The surface this binder covered was a mostly helical face of the CST complex subunit Stn1 N-terminal domain-containing protein from Ditrysia: a hydrophobic strip rich in leucine, rimmed by charged residues and bordered by strands at one end. The binder was a 66-residue minibinder that presented two helices joined by a short loop. All structures here were computed, and every verdict on binding came from a prediction about the interface, not from a measurement.

Target sequence: MDNIQKHPLKLYIQDIFRAKQTVENKYIYEIFGIKFKNIMVHGIVTAVYNKCSTTTNLEISDATASVQVYYDTTKSNNNLSNNTIKELLKDFAKASKYHDDNLNCISSLLDLMIKKKDNIMNFIEGDYVSVVGDIFVDEIRNIRMLSAYECKPTSIERDVVWMEELRYLYENFYLWNKISDNTEPPEIT

Starting binder sequence: NKEKEEMRKLYKRMIRLLHIIKKYLENELASLEEAGGDSDDIAETKYMLSQAKRGIPIAQSMLAAI

Predicted starting complex, target first:
Amino acid sequence: MDNIQKHPLKLYIQDIFRAKQTVENKYIYEIFGIKFKNIMVHGIVTAVYNKCSTTTNLEISDATASVQVYYDTTKSNNNLSNNTIKELLKDFAKASKYHDDNLNCISSLLDLMIKKKDNIMNFIEGDYVSVVGDIFVDEIRNIRMLSAYECKPTSIERDVVWMEELRYLYENFYLWNKISDNTEPPEIT
Amino acid sequence: NKEKEEMRKLYKRMIRLLHIIKKYLENELASLEEAGGDSDDIAETKYMLSQAKRGIPIAQSMLAAI
């Protein structure tokens, strides 16, 4: 427990399936001698299914493998309830009967907030995506999946940077003992 | 009077909701800038945050005028 990686461990998707569940805690995994809970992966969306108002499933792929992702937007570190926008809209409508010009900034904000909330899970096949979450086993299908806290769109340009970062991490930190016969592995940040 | 008190409650609620939205947008902008997010997304989020920041003192001024 004491040596658990504090930041999301950046991995190729294949290594989700190679990590070992620890004996002491079923939610903690280990790979490359590193114990972790949270991971970050990037990939291209290859399927979207079971889309609901606050949740969706994705299949994402990188060059190494594919993984199923369960994304629950209510578990995000930074979320805003739909009631906040609805209540402000109701209050704005009542207030604007008396003071239209002074409240134009609130109108602009509300329009954009509604659009943003409508698009929070608007992923389609071919999108590049960054996913942060935890490994879990889907008991129905008995397959390893990700329970996502964040799913953010990325781009092909950022995916190139990601792959260079992963190559660096694998060569210099994750596989250090196999490539080098040095005394201690470097600290991962 | 009763109508004035209802308007005071309305503006107080609007101010509270705008602060919640402002905090949400501040966190979203920080996340986008840290991750190197799309420049159009960053610009839109900055604009939304500026509108929340402008709206709060306007709503406060309207509350004070009641």

The binder's first helix lay along target Leu80, Leu88 and Met113, and its second along target Leu103, Cys105 and Leu112. Below, residues numbered above 66 belong to the target, and lower numbers belong to the binder unless stated otherwise. Each step was made from the baseline, the best design up to then.

## Step 1: E28D and M62F

Glu28, in the first helix, formed salt bridges with target Lys116 and Lys152, while Met62, in the second, rested against His99, Asn102 and Leu103. With E28D and M62F, the design was predicted to bind about as before. Asp28 kept both bridges and Phe62 kept the same neighbours, which probably explains the small effect. Neither was carried forward.

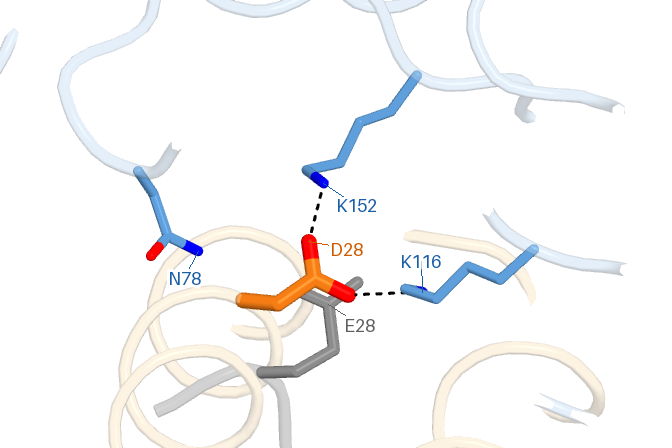
E28D beside target Asn78, Lys116 and Lys152, with the old side chain in gray, the new one in orange and target residues in blue. Dashes in these pictures mark polar contacts in a single prediction; the text follows the consensus of the predictions, so the two can differ.

## Step 2: A35S

Ala35, at the end of the first helix, only grazed target Arg158. For A35S, expected binding was on par with the baseline's. The serine brushed target His42 and Ser130, apparently too lightly to matter, and alanine stayed.

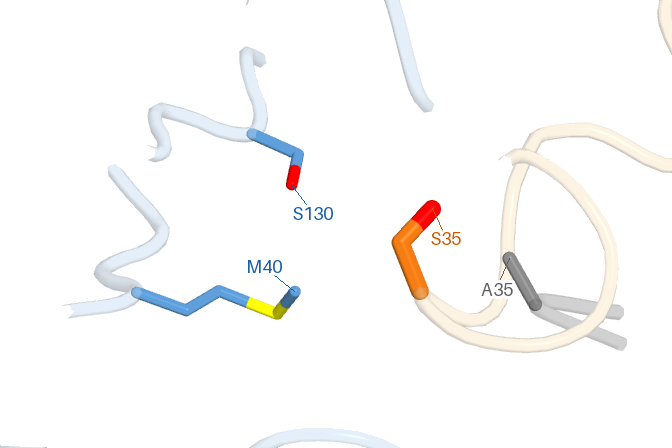
A35S with target Met40 and Ser130.

## Step 3: E44L

Glu44, in the second helix, just reached target Leu112. E44L had essentially no computed effect on binding and was set aside. Leu44 did settle against Leu112, but that hydrophobic contact seemingly added little.

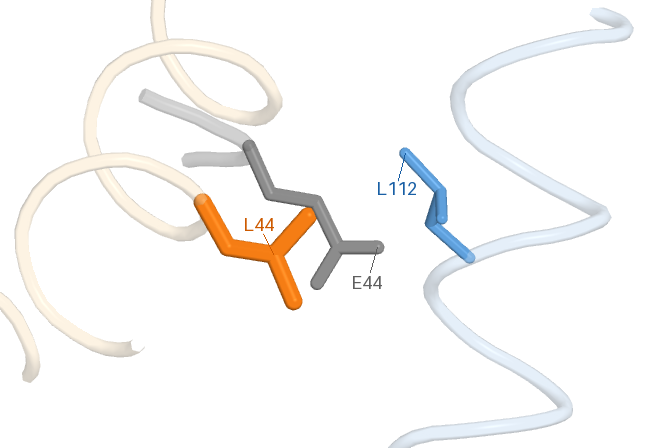
E44L next to target Leu112.

## Step 4: E28D and D38P

Glu28 bridged target Lys116 and Lys152, and Asp38, in the loop, lay at the fringe of Arg158. Together, E28D and D38P were predicted to favor binding, and this variant became the baseline.

Asp28 held both lysines, and Pro38 nestled against target Pro153 and Thr154. Nearby, Leu32 reached Pro153, Leu25 met Lys116, and Thr45 hydrogen-bonded to that lysine, although Gly36 lost its backbone bond to Arg158. Proline restricts the backbone and offers a nonpolar ring, so it may have seated the loop. Step 1 hinted that E28D did little, but neither substitution was made alone.

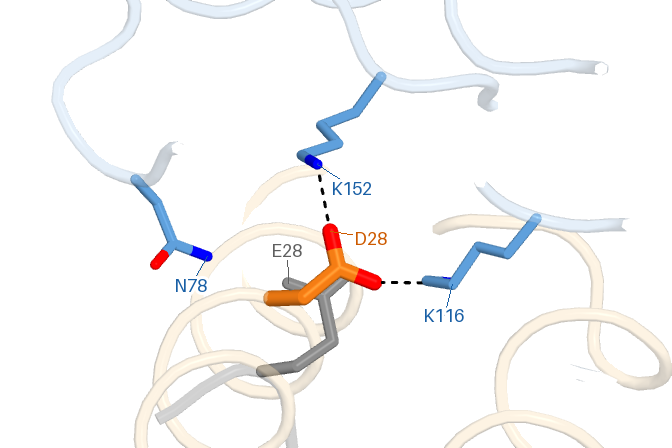
E28D among target Asn78, Lys116 and Lys152.

## Step 5: L17Q and I20T

Midway along the first helix, Leu17 lay against target Thr84, Glu87 and Leu88, and Ile20 skimmed Leu80 and Thr84. The prediction for L17Q with I20T was no appreciable change in affinity, so the baseline stood. Gln17 kept those neighbours and hydrogen-bonded to the Leu88 backbone, while Thr20 contacted Thr84. This edge appeared to tolerate polar side chains.

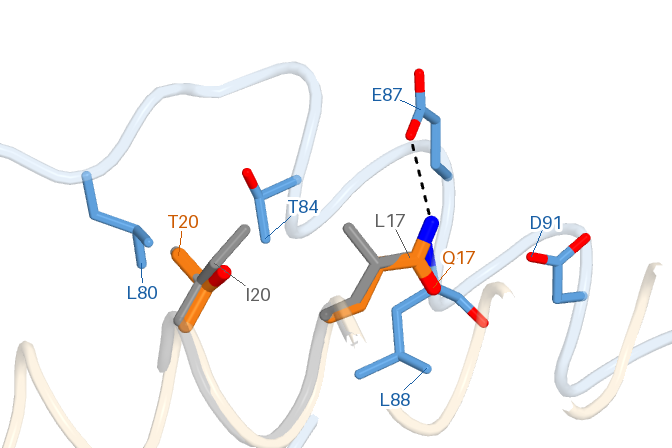
L17Q and I20T with target Leu80, Thr84, Glu87, Leu88 and Asp91.

## Step 6: L17W and N27T

L17W replaced the same leucine beside target Thr84, Glu87 and Leu88, and N27T replaced a first-helix asparagine hydrogen-bonded to Asn78. Modelled affinity decreased, and both were dropped. Trp17 gained a hydrogen bond to Asp91, but Thr27 made none to Asn78. Leu18 also lost Leu88, and Ile21 lost Leu80 and Thr84. The bulky indole may have pried its neighbours away, though the lost Asn78 bond could also account for the decline.

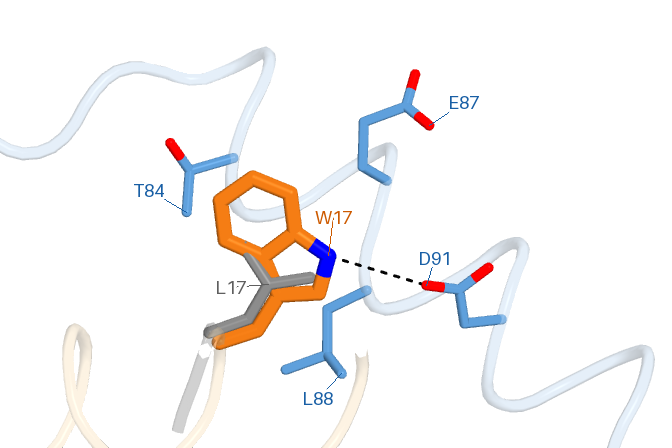
L17W beside target Thr84, Glu87, Leu88 and Asp91.

## Step 7: A35D and M48L

Ala35 now sat loosely among target His42, Ser130, Lys152, Thr154 and Arg158, while Met48, in the second helix, spanned Leu112, Met113 and Lys116. With A35D and M48L, the design was predicted to bind worse and was not kept.

Asp35 made a backbone hydrogen bond to Arg158, Ser31 switched its bond from Glu150 to Lys152, and Leu32 left Pro153. Leu48 gained Leu109 but lost Lys116. Either a displaced helix end or leucine's shorter reach could have been responsible.

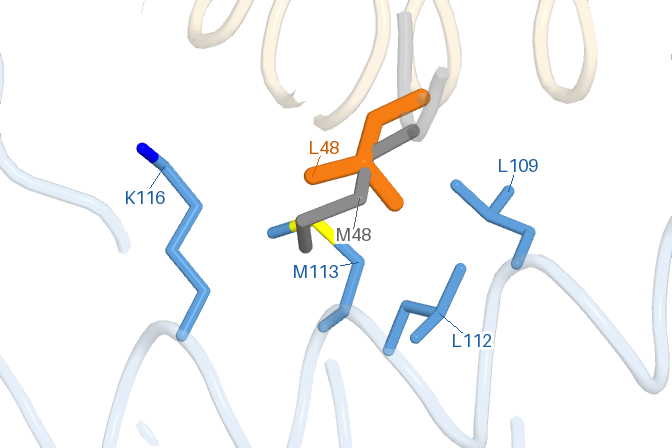
M48L with target Leu109, Leu112, Met113 and Lys116.

## Step 8: D28A

Asp28 paired with target Lys116 and Lys152. For D28A, expected binding was far weaker than the baseline's, so aspartate stayed. Ala28 merely brushed Asn78. Both salt bridges vanished, and Tyr24, Leu25 and Thr45 all lost Lys116. The carboxylate probably did double duty, balancing the positive charges and holding the flexible Lys116 where other binder residues could meet it. That would also fit glutamate serving here earlier.

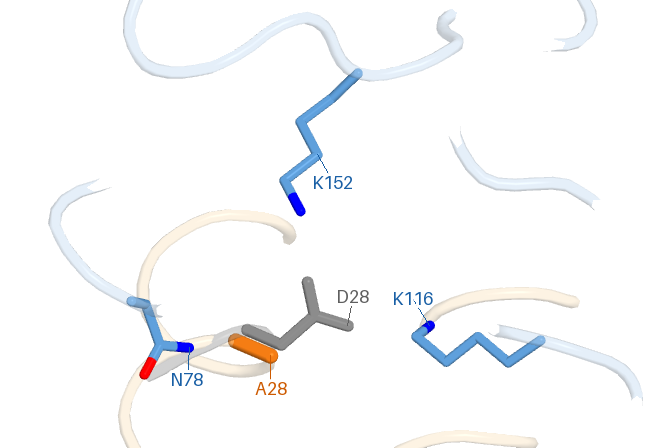
D28A near target Asn78, Lys116 and Lys152.

## Step 9: M62F

In this baseline, Met62 leaned on target Leu103. The computed effect of M62F on binding was negligible, and methionine remained. Phe62 added His99 and Asn102, and Tyr11 traded Ala95 for a hydrogen bond to His99. Extra contacts at this end of the interface seemed to be worth little.

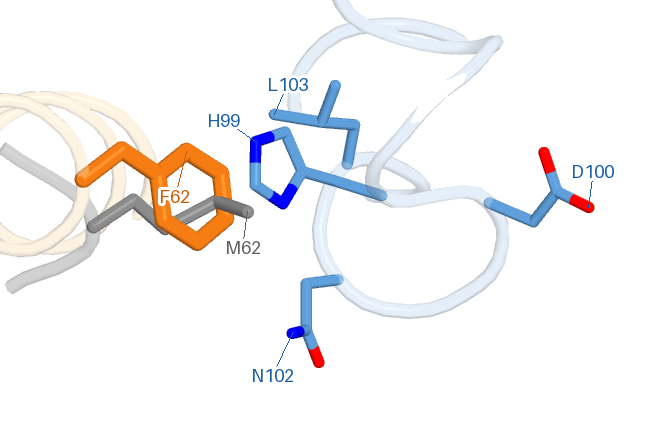
M62F with target His99, Asp100, Asn102 and Leu103.

## Step 10: A35Q and Q51L

Ala35 made only glancing contacts around the target's strands, and Gln51, in the second helix, touched Cys105. A35Q with Q51L was modelled as unfavorable for binding and was discarded.

Gln35 reached target Met40 and hydrogen-bonded to Glu150 and Arg158, while Leu51 added Ser108 and Leu109. However, Leu32 lost Pro153 and Thr45 lost its bond to Lys116. As in step 7, a larger residue at 35 accompanied the loss of Leu32's contact, suggesting limited room, though both steps included a second substitution.

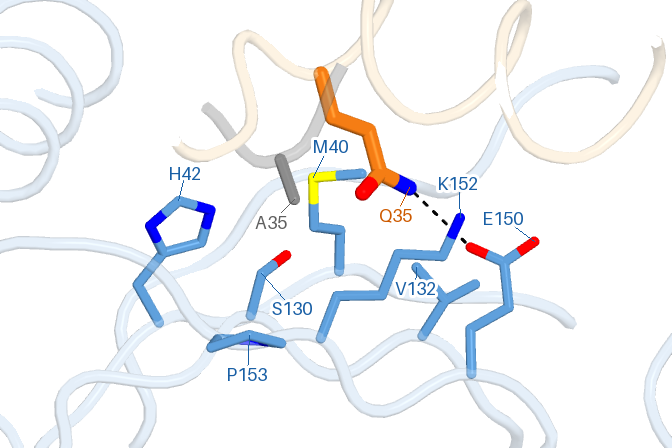
A35Q among target Met40, His42, Glu150, Lys152 and Pro153.

## Step 11: G36D

Gly36, in the loop, lightly touched target Thr154, Ser155 and Arg158. G36D gave a predicted loss of affinity, and glycine was retained. Asp36 found no lasting partner, even with Arg158 nearby. The turn may need a backbone conformation that glycine adopts more easily.

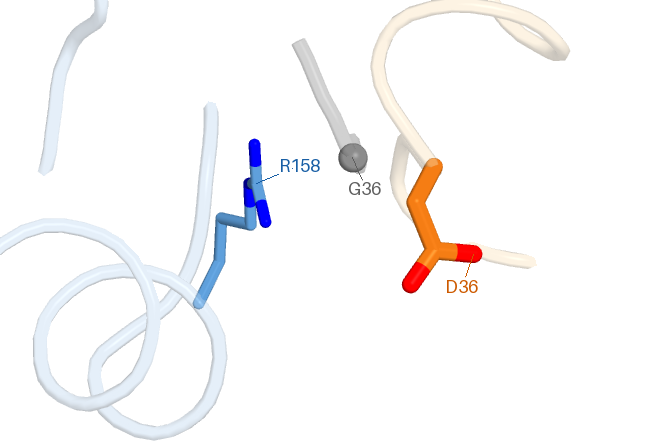
G36D with target Arg158.

## Step 12: Y47F and M62K

On the second helix, Tyr47 lay against target Leu112 and Met62 against Leu103. With Y47F and M62K, computed affinity was roughly maintained, leaving the baseline unchanged. Phe47 still covered Leu112, suggesting that the hydroxyl was dispensable. Lys62 left Leu103 for a salt bridge with Asp100, perhaps an even trade.

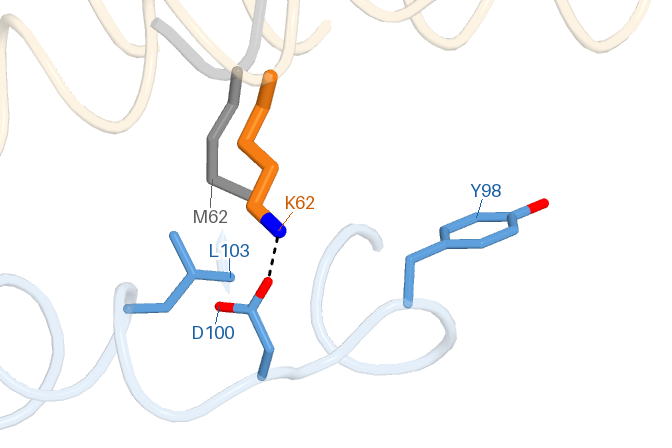
M62K beside target Tyr98, Asp100 and Leu103.

## Step 13: Y47F and M62F

The same residues, facing target Leu112 and Leu103, were changed by Y47F and M62F. This design was predicted to bind much like the baseline and was not adopted. Phe47 kept Leu112, and Phe62 met His99, Asn102 and Leu103, reinforcing the impression that position 62 was permissive.

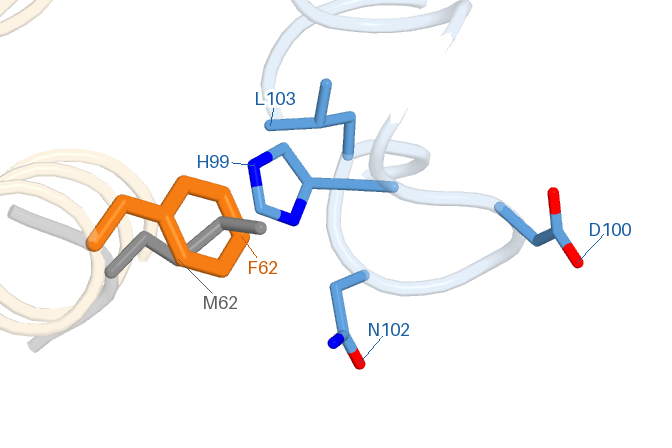
M62F near target His99, Asp100, Asn102 and Leu103.

## Step 14: E34D

Glu34, late in the first helix, rested on target Met40. For E34D, expected binding was level with the baseline's, and glutamate stayed. The shorter Asp34 only skimmed target Met40 and Arg158, so close contact there was probably unimportant.

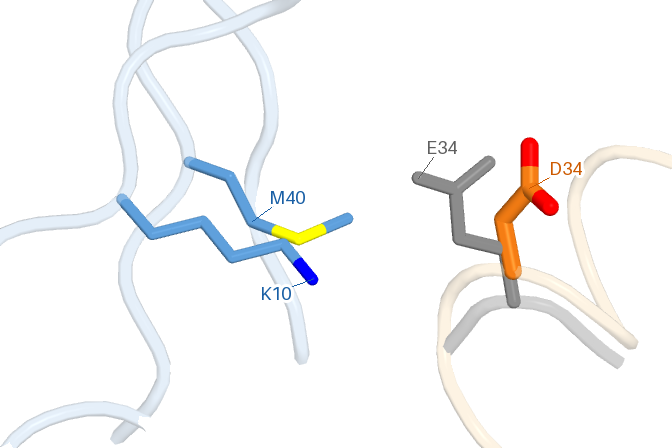
E34D with target Lys10 and Met40.

## Step 15: P38V

The loop's Pro38 sat against target Pro153 and Thr154. P38V had an unfavorable computed effect on binding and was rejected. Val38 made no persistent contact, and Leu32 lost Pro153 too. Since valine is also nonpolar and similar in size, proline's ring and backbone constraint were probably what mattered.

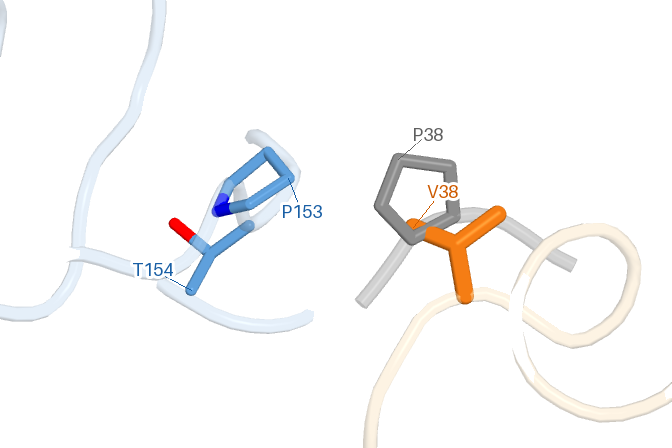
P38V beside target Pro153 and Thr154.

## Step 16: G37A

Gly37, also in the loop, made only slight contact with target Pro153 and Thr154. G37A was modelled as favorable for binding and became the baseline. Ala37 fitted against Pro153, Leu32 gained Lys152, and Glu34 formed a salt bridge with target Lys10. The added methyl likely filled a small gap while stiffening the loop.

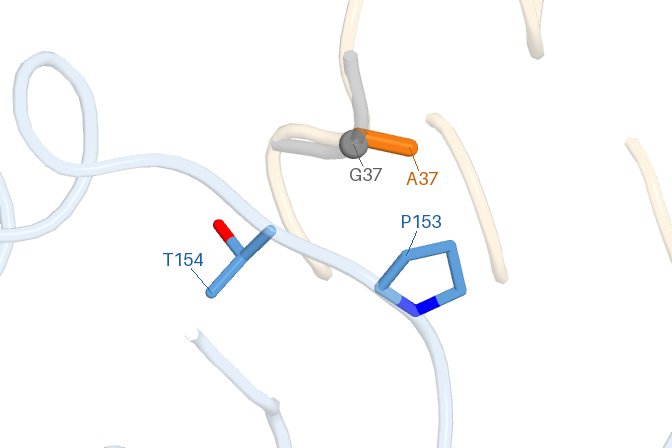
G37A beside target Pro153 and Thr154.

## Step 17: L10E and L25T

In the first helix, Leu10 contacted target Asp91 and Lys94, and Leu25 contacted Met113 and Lys116. The predicted outcome of L10E with L25T was a large loss of affinity, and neither was kept. Glu10 gained a salt bridge to Lys94 but left Asp91, Thr25 held no stable contact, and Ile21 lost Thr84. Removing central hydrophobic contact at 25 was a plausible cause, but so was placing an acid near Asp91.

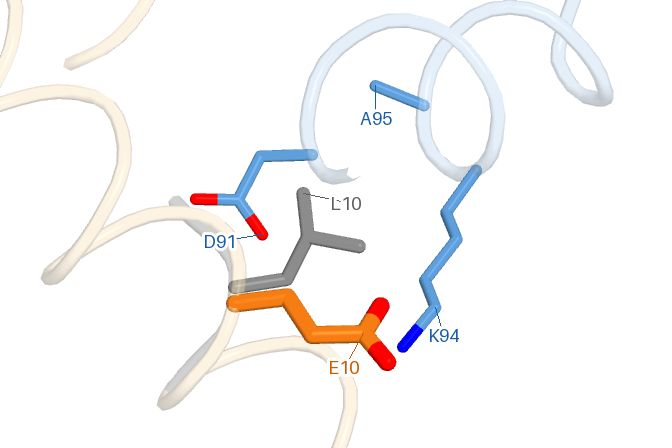
L10E with target Asp91, Lys94 and Ala95.

## The final design and what the target wants

The best design came from step 16 and carried E28D, G37A and D38P. It was predicted to bind far better than the start, with a confidently modelled interface.

Final binder sequence: NKEKEEMRKLYKRMIRLLHIIKKYLENDLASLEEAGAPSDDIAETKYMLSQAKRGIPIAQSMLAAI

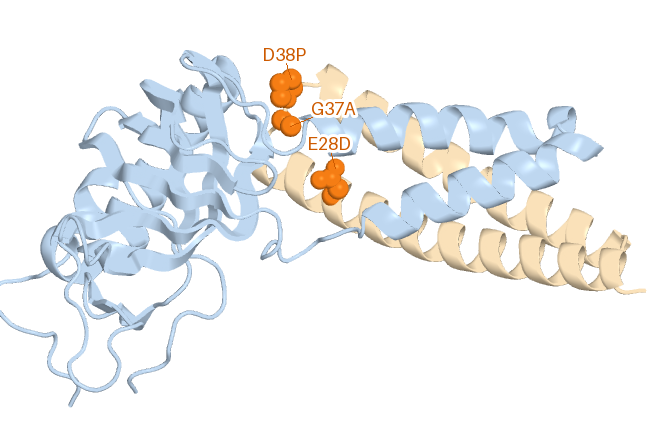
The final complex, with the target in pale blue, the binder in pale orange and the side chains that differ from the start as orange spheres.

The predictions favored an acidic side chain at binder position 28, paired with target Lys116 and Lys152 and supported by Tyr24, Leu25, Thr45 and Met48 around Lys116. Met14, Leu18 and Ile21 covered the hydrophobic strip, though they were never varied. In the loop, the predictions favored glycine at 36, alanine at 37 and proline at 38, fitted against target Pro153 and Thr154 with Leu32 alongside.

Positions 34, 44, 47 and 62 tolerated the substitutions tried, as did 17 and 20 for glutamine and threonine. The clearest things to avoid were removing the charge at 28, putting aspartate at 36 and exchanging Pro38 for valine. Paired substitutions argued less certainly against great bulk at 17, residues larger than serine at 35, and polar replacements for Leu10 or Leu25. Several variants gained hydrogen bonds or a salt bridge yet lost predicted affinity, so a new contact was best judged alongside whatever it displaced.